# Side-chain replacements in a minibinder against NudL

The target is the Nudix hydrolase NudL from Terriglobia.

Target sequence: MENAGPAAYTDSSRFFMPEDSQPTPEAAVAILHAKAPEESILLIRRTTNARDPWSGQWAFPGGRRDAGDRDLLDTALRELHEECGIGLNRADLTQRLPYEWAGRRVGRKLWVAPFGFVLPEILPVNVNPEEAAQAAWVPVRVLADTARHTRVTIAGLPSGVQWPAIELDHVPLWGFTYRLVCQWIGLNVEGA

Starting binder sequence: MKKINEKDFEKLVKLFGESAEAAQAGVGNEFAEEIDKAIEEVAKKNGLSELEVRIAVVDYILKQ

The two are predicted to dock like this:
């Protein structure tokens, strides 16, 4: 058998090692980091829904892959445009982050692919009110301010567990979103 | 309104809590079928409508 080069090993699939605990990601989020006028990260608040107590949370733009998406990067780009009116291209991608679980500490295995886009400056945002109630370019200095970091309990989760959070406009940024923010800006927080 | 069985209510609250991070990722509907089925079962068991059960759980969570 001929010695096949690196492509014959499908090395990218091996880096993710197919294991029972690591299903294929079903969703993607977009992390937009603008350098000017002040280093800021784009966050949204999901539109509130009286039938869903978890609506209205801080989140990155993003959502589920649909049938028309070529891959999860296309999912992130499509969701960013749908939710925020921002049109980025595949060539604008700066960084792929490791997959992150939504539901990690409760044993739910909803893998999400995060994609980072470093931009020279903030972009205009046209929020789709069906998807998001708010969008904000949140300064990195605010996200990194330890005085804003606290711990919260979450109804329906084990009462002995406190979740690290950032207080933003009286709504905690916690859980999946908190872990990605901290990873992106270089904070290491226990229990995230 | 008549009260919901305490153990049934606790299980529903737990299930809603487990969906919280999925909602952040824009995939909150991942749990929608599981939640709807659990609400249907609790509603039937307690002689209530599904809406009554859902509102009770959501109101409880929002007051936390």
């Amino acid at each position: 058998m001929e010695n096949a080069g690196p492509a014959a090993y499908t090395d990218s699939s091996r880096f993710f090692m197919p294991e029972d605990s690591q299903p294929t990601p079903e969703a993607a989020v977009a992390i937009l980091h603008a350098k000017a006028p002040e280093e800021s990260i784009l966050l949204i608040r999901r539109t509130t829904n009286a039938r869903d107590p978890w609506s209205g949370q801080w989140a990155f733009p993003g959502g589920r892959r649909d049938a028309g998406d070529r891959d999860l990067l296309d999912t992130a780009l499509r969701e960013l445009h749908e939710e925020c009116g921002i049109g980025l291209n595949r060539a604008d991608l700066t960084q792929r982050l490791p997959y992150e679980w939504a539901g990690r500490r409760v044993g739910r295995k909803l893998w999400v692919a995060p994609f980072g886009f470093v931009l020279p400056e903030i972009l205009p945002v046209n929020v789709n009110p069906e998807e998001a109630a708010q969008a904000a370019w949140v300064p990195v200095r605010v996200l990194a301010d330890t005085a804003r970091h606290t711990r919260v309990t979450i109804a329906g989760l084990p009462s002995g567990v406190q979740w690290p959070a950032i207080e933003l406009d009286h709504v905690p940024l916690w859980g999946f979103t908190y872990r990605l923010v901290c990873q992106w800006i270089g904070l290491n927080v226990e229990g995230a | 309104m008549k009260k919901i069985n305490e153990k049934d209510f606790e299980k529903l609250v737990k299930l809603f809590g487990e969906s919280a991070e999925a909602a952040q990722a824009g995939v909150g509907n991942e749990f929608a079928e599981e939640i709807d089925k659990a609400i249907e079962e609790v509603a039937k068991k307690n002689g209530l409508s599904e809406l009554e059960v859902r509102i009770a759980v959501v109101d409880y969570i929002l007051k936390q």

All structures and outcomes here come from computed predictions of the interface, not from measurements.

## Binder helices 1 and 2 at the target surface

The first mutant applies A25Q, E30W and F31Y to the starting design, the initial baseline. Binder Ala25 rests on target Phe176, Glu30 pairs with target Arg64, and Phe31 lies against target Arg108. Computed binding goes down sharply, and no reliable complex is predicted. Crowding at position 25 or loss of the salt bridge may be responsible.

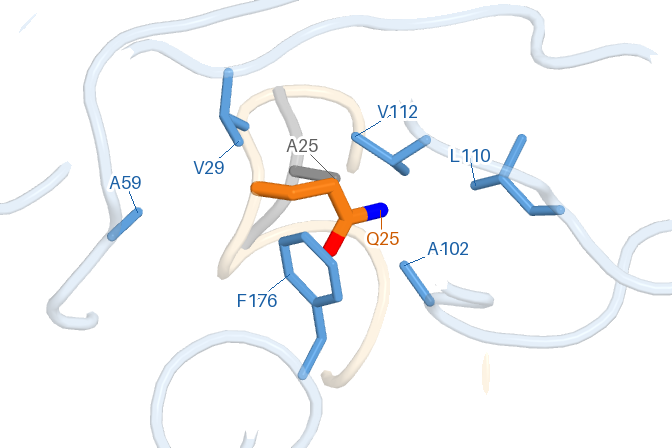
A25Q near target Val112 and Phe176, with the old side chain gray, the new one orange and target residues blue. Here and below, any dashes link polar atoms that lie close in one sampled model; the description keeps to bonds found in a majority of the models.

Next come K14R, F16L and A25G. Binder Lys14 grazes target Gly156, Phe16 contacts target Pro53 and Trp54, and Ala25 meets target Phe176. The mutant scores far below the baseline. Its placement is uncertain, but glycine may loosen helix 1 while leucine gives up aromatic packing.

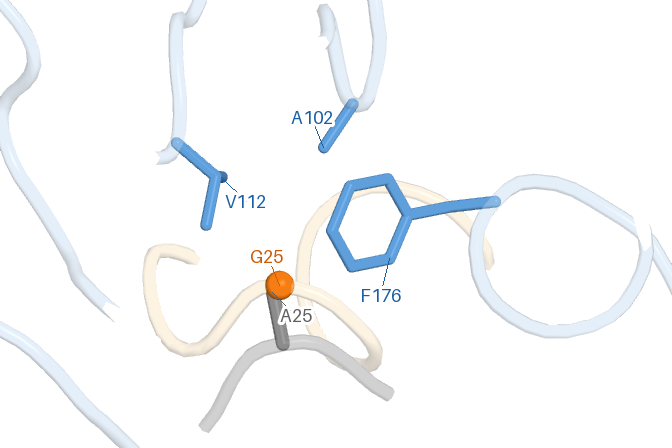
A25G beside target Ala102, Val112 and Phe176.

E21M, Q24Y and E34V replace polar residues. Binder Glu21 and Glu34 form salt bridges with target Arg179 and Arg108, respectively, and Gln24 hydrogen-bonds to target Gln57, Thr177 and nearby backbone. The combination is predicted to diminish binding greatly. No dependable pose emerges, plausibly because the new side chains cannot reproduce these bonds.

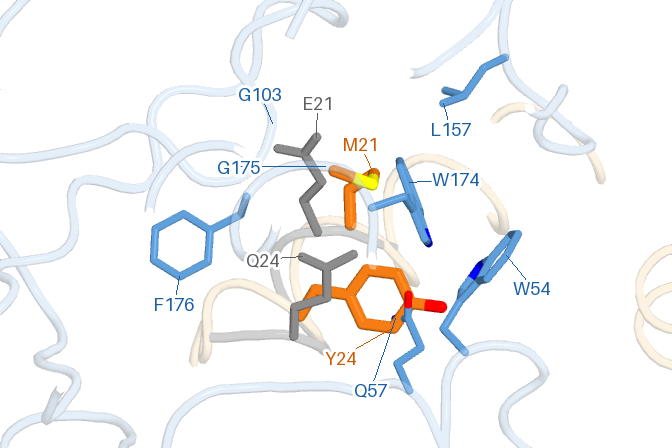
Q24Y and E21M overlaid on the baseline pose, near target Gln57, Trp174 and Phe176.

S19T, V27L and F31Y each enlarge a side chain modestly. Binder Ser19 skims target Trp54, Val27 touches target Arg64, and Phe31 contacts target Arg108. Computed binding goes up, and this mutant becomes the baseline. Leu27 additionally reaches target Glu26, Ala27 and Leu110. Tyr31 adds a hydrogen bond to the target Arg108 backbone and contact with target Leu110, while Thr19 stays peripheral. Fuller packing and the new bond probably help, although their contributions cannot be separated.

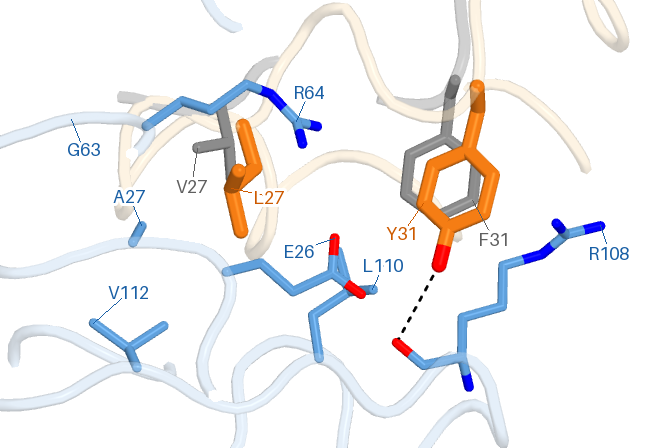
V27L and F31Y among target Glu26, Ala27, Arg64, Arg108 and Leu110.

E21D, L27F and L62G alter the binder's contacts with target Arg179, Leu110 and Pro53, respectively. The mutant scores about level with the baseline and is not carried forward. Asp21 keeps the salt bridge and the hydrogen bonds to the backbone of target Gly103 and Phe176. Phe27 shifts its packing toward target Val29 and Val112, and Gly62 makes no lasting contact. Elsewhere, binder Glu18 loses its salt bridge while helix 1 gains some packing, so gains and losses may cancel.

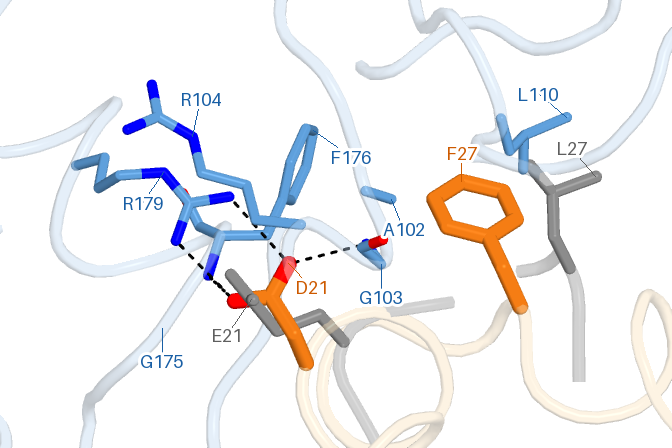
E21D and L27F with target Gly103, Leu110, Phe176 and Arg179.

Another mutant combines V13I, Q24M and L27M. Binder Val13 brushes target Ala155 and Gly156, Gln24 bonds around target Thr177, and Leu27 lies by target Ala27 and Leu110. The result is inferior by the score. Met24 still packs and gains a backbone hydrogen bond to target Arg46, but the glutamine's bonds disappear; Met27 loses contact with target Glu26. The likeliest cost is a nonpolar side chain in a site lined with polar groups.

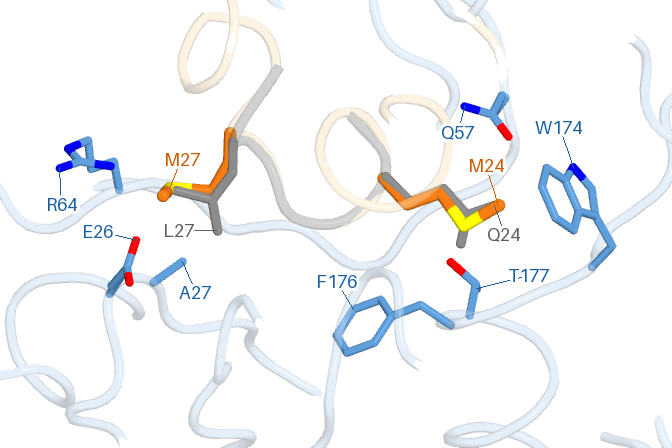
Q24M and L27M near target Gln57, Arg64, Phe176 and Thr177.

K14Y, T19S and L27I affect light contacts with target Gly156 and Trp54 and the packing around target Leu110. Computed binding drops steeply, leaving no trustworthy contacts to explain why. Isoleucine's branching near the backbone may suit helix 2 poorly, though the starting valine shares that feature.

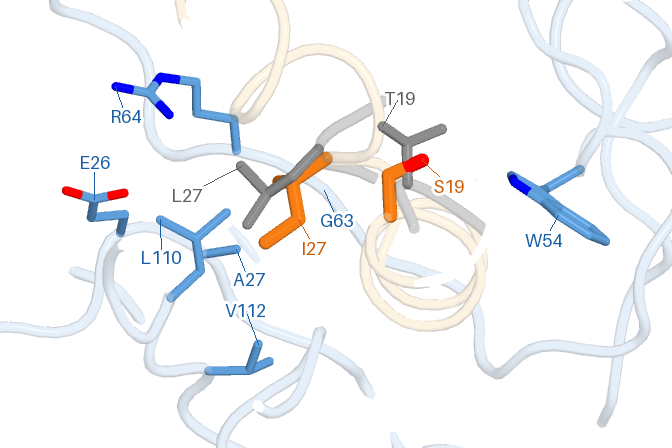
L27I and T19S with target Trp54, Arg64 and Leu110.

## Around target Trp54 and Phe176

F16I, G17A and A20V cluster in helix 1. Binder Phe16 lies on target Pro53, Gly17 lightly meets target Trp54, and Ala20 nestles against target Trp54 and Trp174. This mutant scores well below the baseline and has no convincing bound arrangement. Valine may be too bulky beside the tryptophans, and β-branched residues tend to weaken helices.

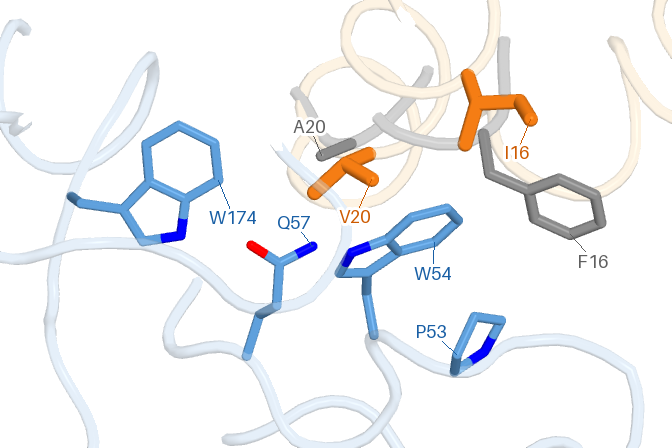
A20V and F16I beside target Pro53, Trp54 and Trp174.

With L15R, A20Q and V58I, the same alanine changes alongside binder Leu15, which grazes target Arg108, and Val58, which contacts target Arg51 and Pro53. Predicted binding is much diminished. The complex is unresolved, but limited room at position 20 again offers an explanation.

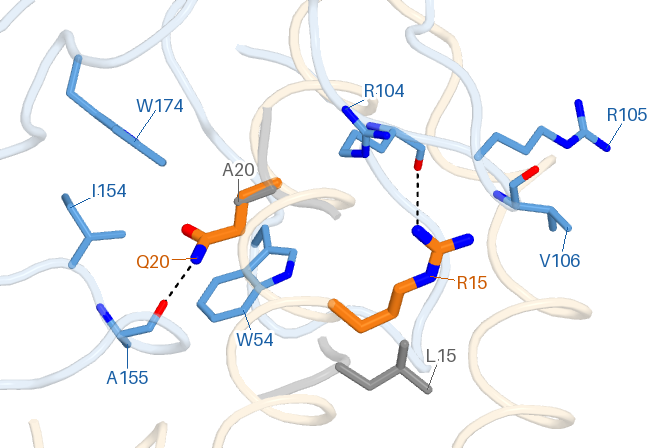
A20Q and L15R near target Trp54, Val106 and Trp174.

G17K, A25P and R54F follow. Binder Gly17 skims target Trp54, Ala25 now touches target Val112 as well as Phe176, and Arg54 hydrogen-bonds to the target Arg51 backbone. By the score, the mutant is far inferior, with no secure placement. Proline lacks the amide hydrogen that a helix uses for bonding and may distort helix 1.

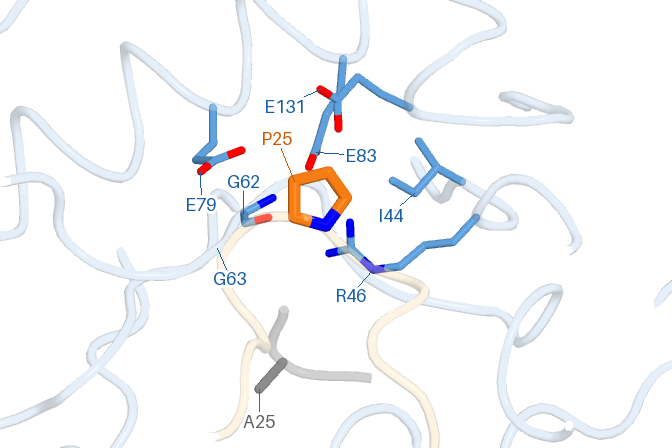
A25P overlaid on the baseline pose, with target Arg46, Gly62 and Gly63.

Q24Y, E30G and R54F replace binder side chains that bond to target Thr177, Arg64 and Arg51, respectively. Computed binding falls a long way, and the pose is indeterminate. Removing polar contacts from all three helices may leave too little to orient the binder.

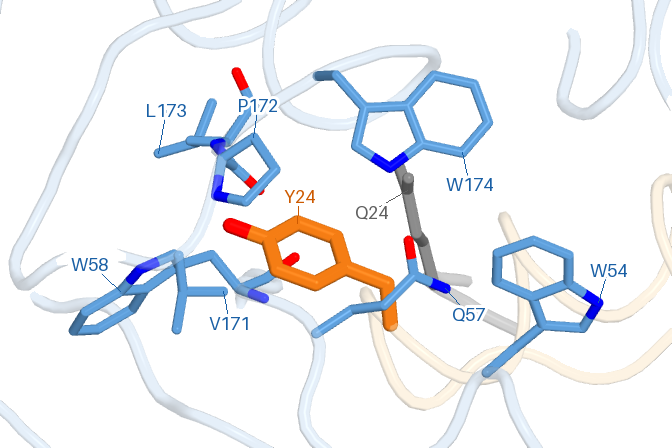
Q24Y superimposed on the baseline pose, near target Trp54, Gln57 and Trp174.

In the K14E, A25Y and E34D mutant, the original residues graze target Gly156, rest on target Val112 and Phe176, and pair with target Arg108, respectively. It scores far lower than the baseline. No reliable contacts are available, but a tyrosine ring probably overfills the alanine's space.

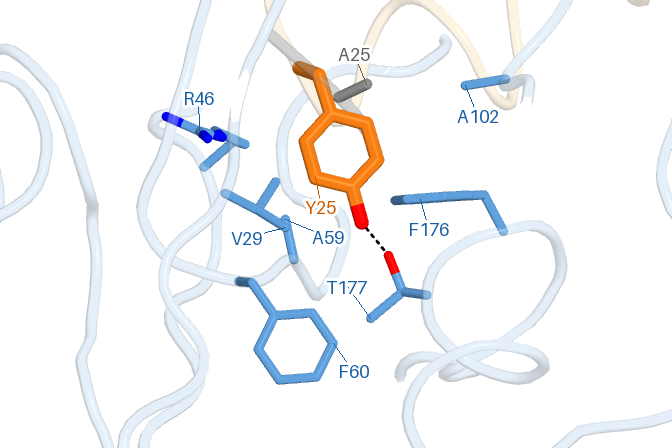
A25Y among target Val29, Ala59 and Phe176.

## The central site and its flanking target loops

E18K, Q24Y and G26Y come together next. Binder Glu18 forms a salt bridge with target Arg108, Gln24 bonds to target Gln57 and Thr177, and Gly26 brushes target Arg46, Gly63 and Arg64. A large loss of binding is predicted, without a credible pose. Either tyrosine could obstruct the fit, and the charge reversal's effect cannot be isolated.

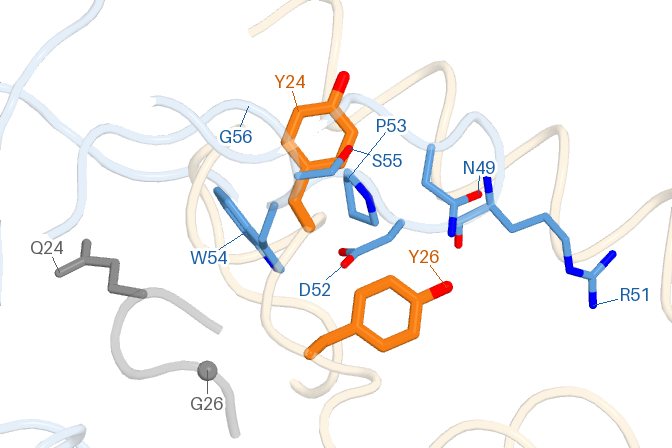
Q24Y and G26Y laid onto the baseline pose, with target Arg51, Pro53 and Trp54.

E21F, L27Y and I61P span all three helices. Binder Glu21 pairs with target Arg179, Leu27 contacts target Leu110, and Ile61 rests against target Pro53, Trp54 and Ala155. Computed binding goes down heavily, and the binder cannot be placed with confidence. Phenylalanine cannot supply the carboxylate's bonds, and proline may disrupt helix 3.

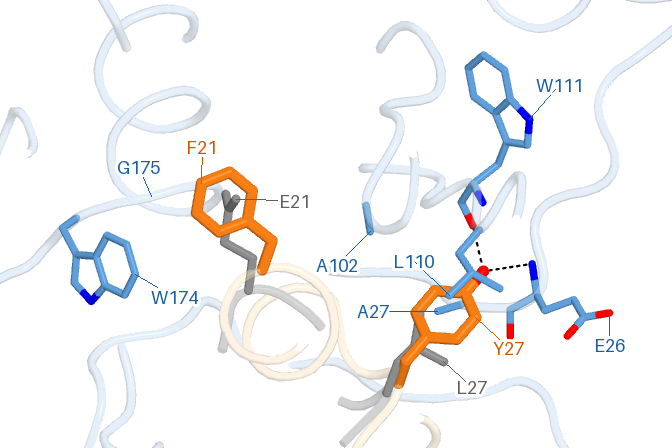
E21F and L27Y near target Ala27, Leu110 and Trp174.

E18K recurs with G28A and L62K. Binder Glu18 contacts target Val106 and Arg108, Gly28 has no persistent partner, and Leu62 touches target Pro53. These replacements are predicted to boost binding, and all three enter the baseline. Lys62 keeps the proline contact and hydrogen-bonds to the target Asn49 backbone, while Lys18 makes only glancing contacts and Ala28 no steady ones. Binder Thr19 and Glu21 gain hydrogen bonds to target Trp54 and the target Arg104 backbone, respectively. The new bonds, perhaps with alanine stabilizing helix 2, apparently outweigh the salt bridges lost at binder positions 18 and 34.

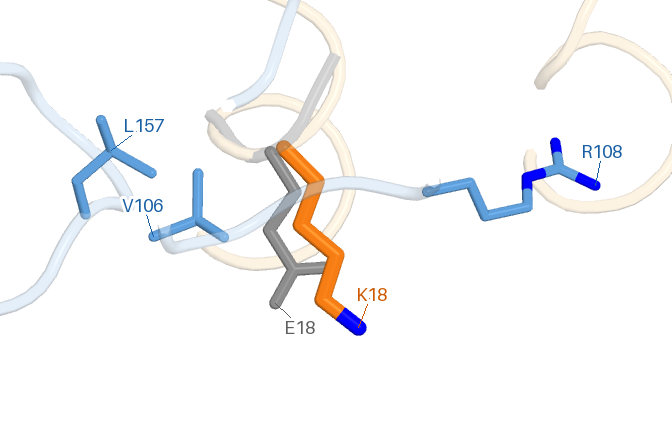
E18K beside target Val106, Arg108 and Leu157.

A20K, E21D and Q24Y change binder residues that all contact target Trp174. The mutant is greatly inferior by the score, and its pose is unreliable. Since Asp21 is tolerated in an earlier combination, bulk at positions 20 and 24 is the likelier cause.

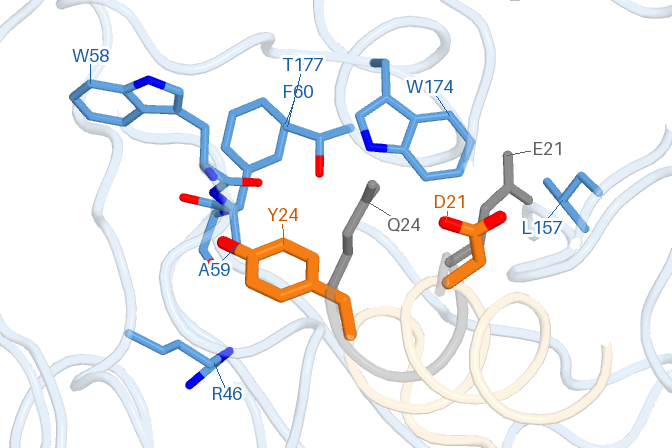
Q24Y and E21D overlaid on the baseline pose, near target Trp58, Trp174 and Thr177.

K14S, A22W and Q24Y form another mutant. Binder Lys14 skims target Gly156, Ala22 grazes target Ala102 and Leu110, and Gln24 bonds around target Thr177. Predicted binding declines sharply, with no well-defined complex. Losing the glutamine's bonds is again a plausible reason, and tryptophan may add crowding.

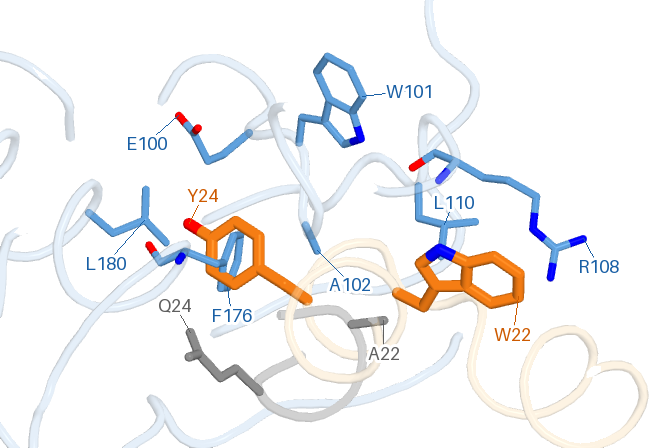
Q24Y and A22W laid onto the baseline pose, with target Ala102, Leu110 and Phe176.

F16Q, L27D and R54P replace binder residues lying against target Pro53, Leu110 and Arg51, respectively. The mutant scores far below the baseline and yields no dependable structure. Polar groups probably suit the two hydrophobic contacts poorly, and proline may kink helix 3.

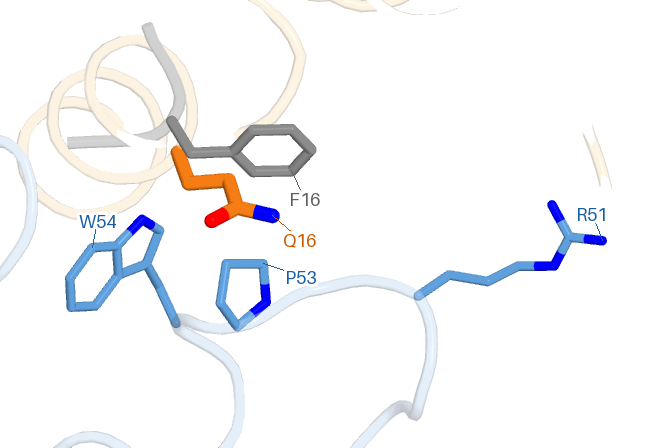
F16Q superimposed on the baseline pose, beside target Arg51, Pro53 and Trp54.

## The whole interface

The best design carries E18K, S19T, V27L, G28A, F31Y and L62K. It scores far above the starting design, and its interface is predicted with confidence.

Final binder sequence: MKKINEKDFEKLVKLFGKTAEAAQAGLANEYAEEIDKAIEEVAKKNGLSELEVRIAVVDYIKKQ

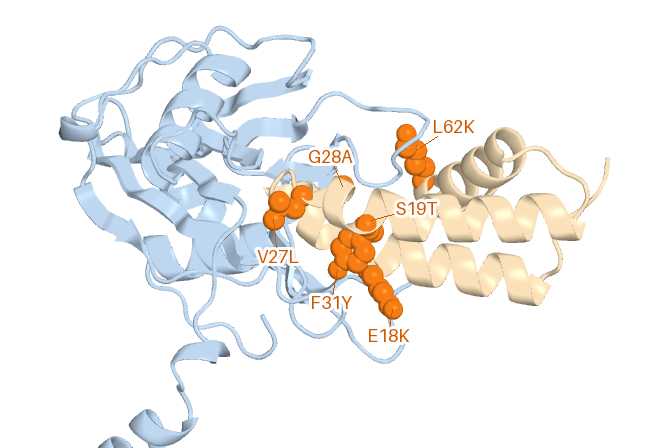
The final complex, with the target pale blue, the binder pale orange and side chains that differ from the start as orange spheres.

The predictions favor a polar center on binder helix 1, although every mutant combines replacements, so individual preferences remain inferences. Gln24 supplies an amide for target Gln57, Thr177 and the neighboring backbone. Position 21 favors a carboxylate for target Arg179 and nearby backbone groups, with aspartate tolerated in one setting. Small alanines at binder positions 20 and 25 fit against target Trp54, Trp174 and Phe176.

Around this center, the favored binder places Leu27 and Tyr31 against target Leu110, with the tyrosine also bonding to the target Arg108 backbone. Binder Phe16, Val58 and Ile61 give hydrophobic cover to target Pro53, while binder Thr19, Arg54 and Lys62 hydrogen-bond to the same loop. Salt bridges to target Arg108 appear dispensable.

The predictions disfavor combinations that replace binder Gln24 or Phe16, make position 21 hydrophobic, enlarge Ala20, change Ala25, or put proline into a helix.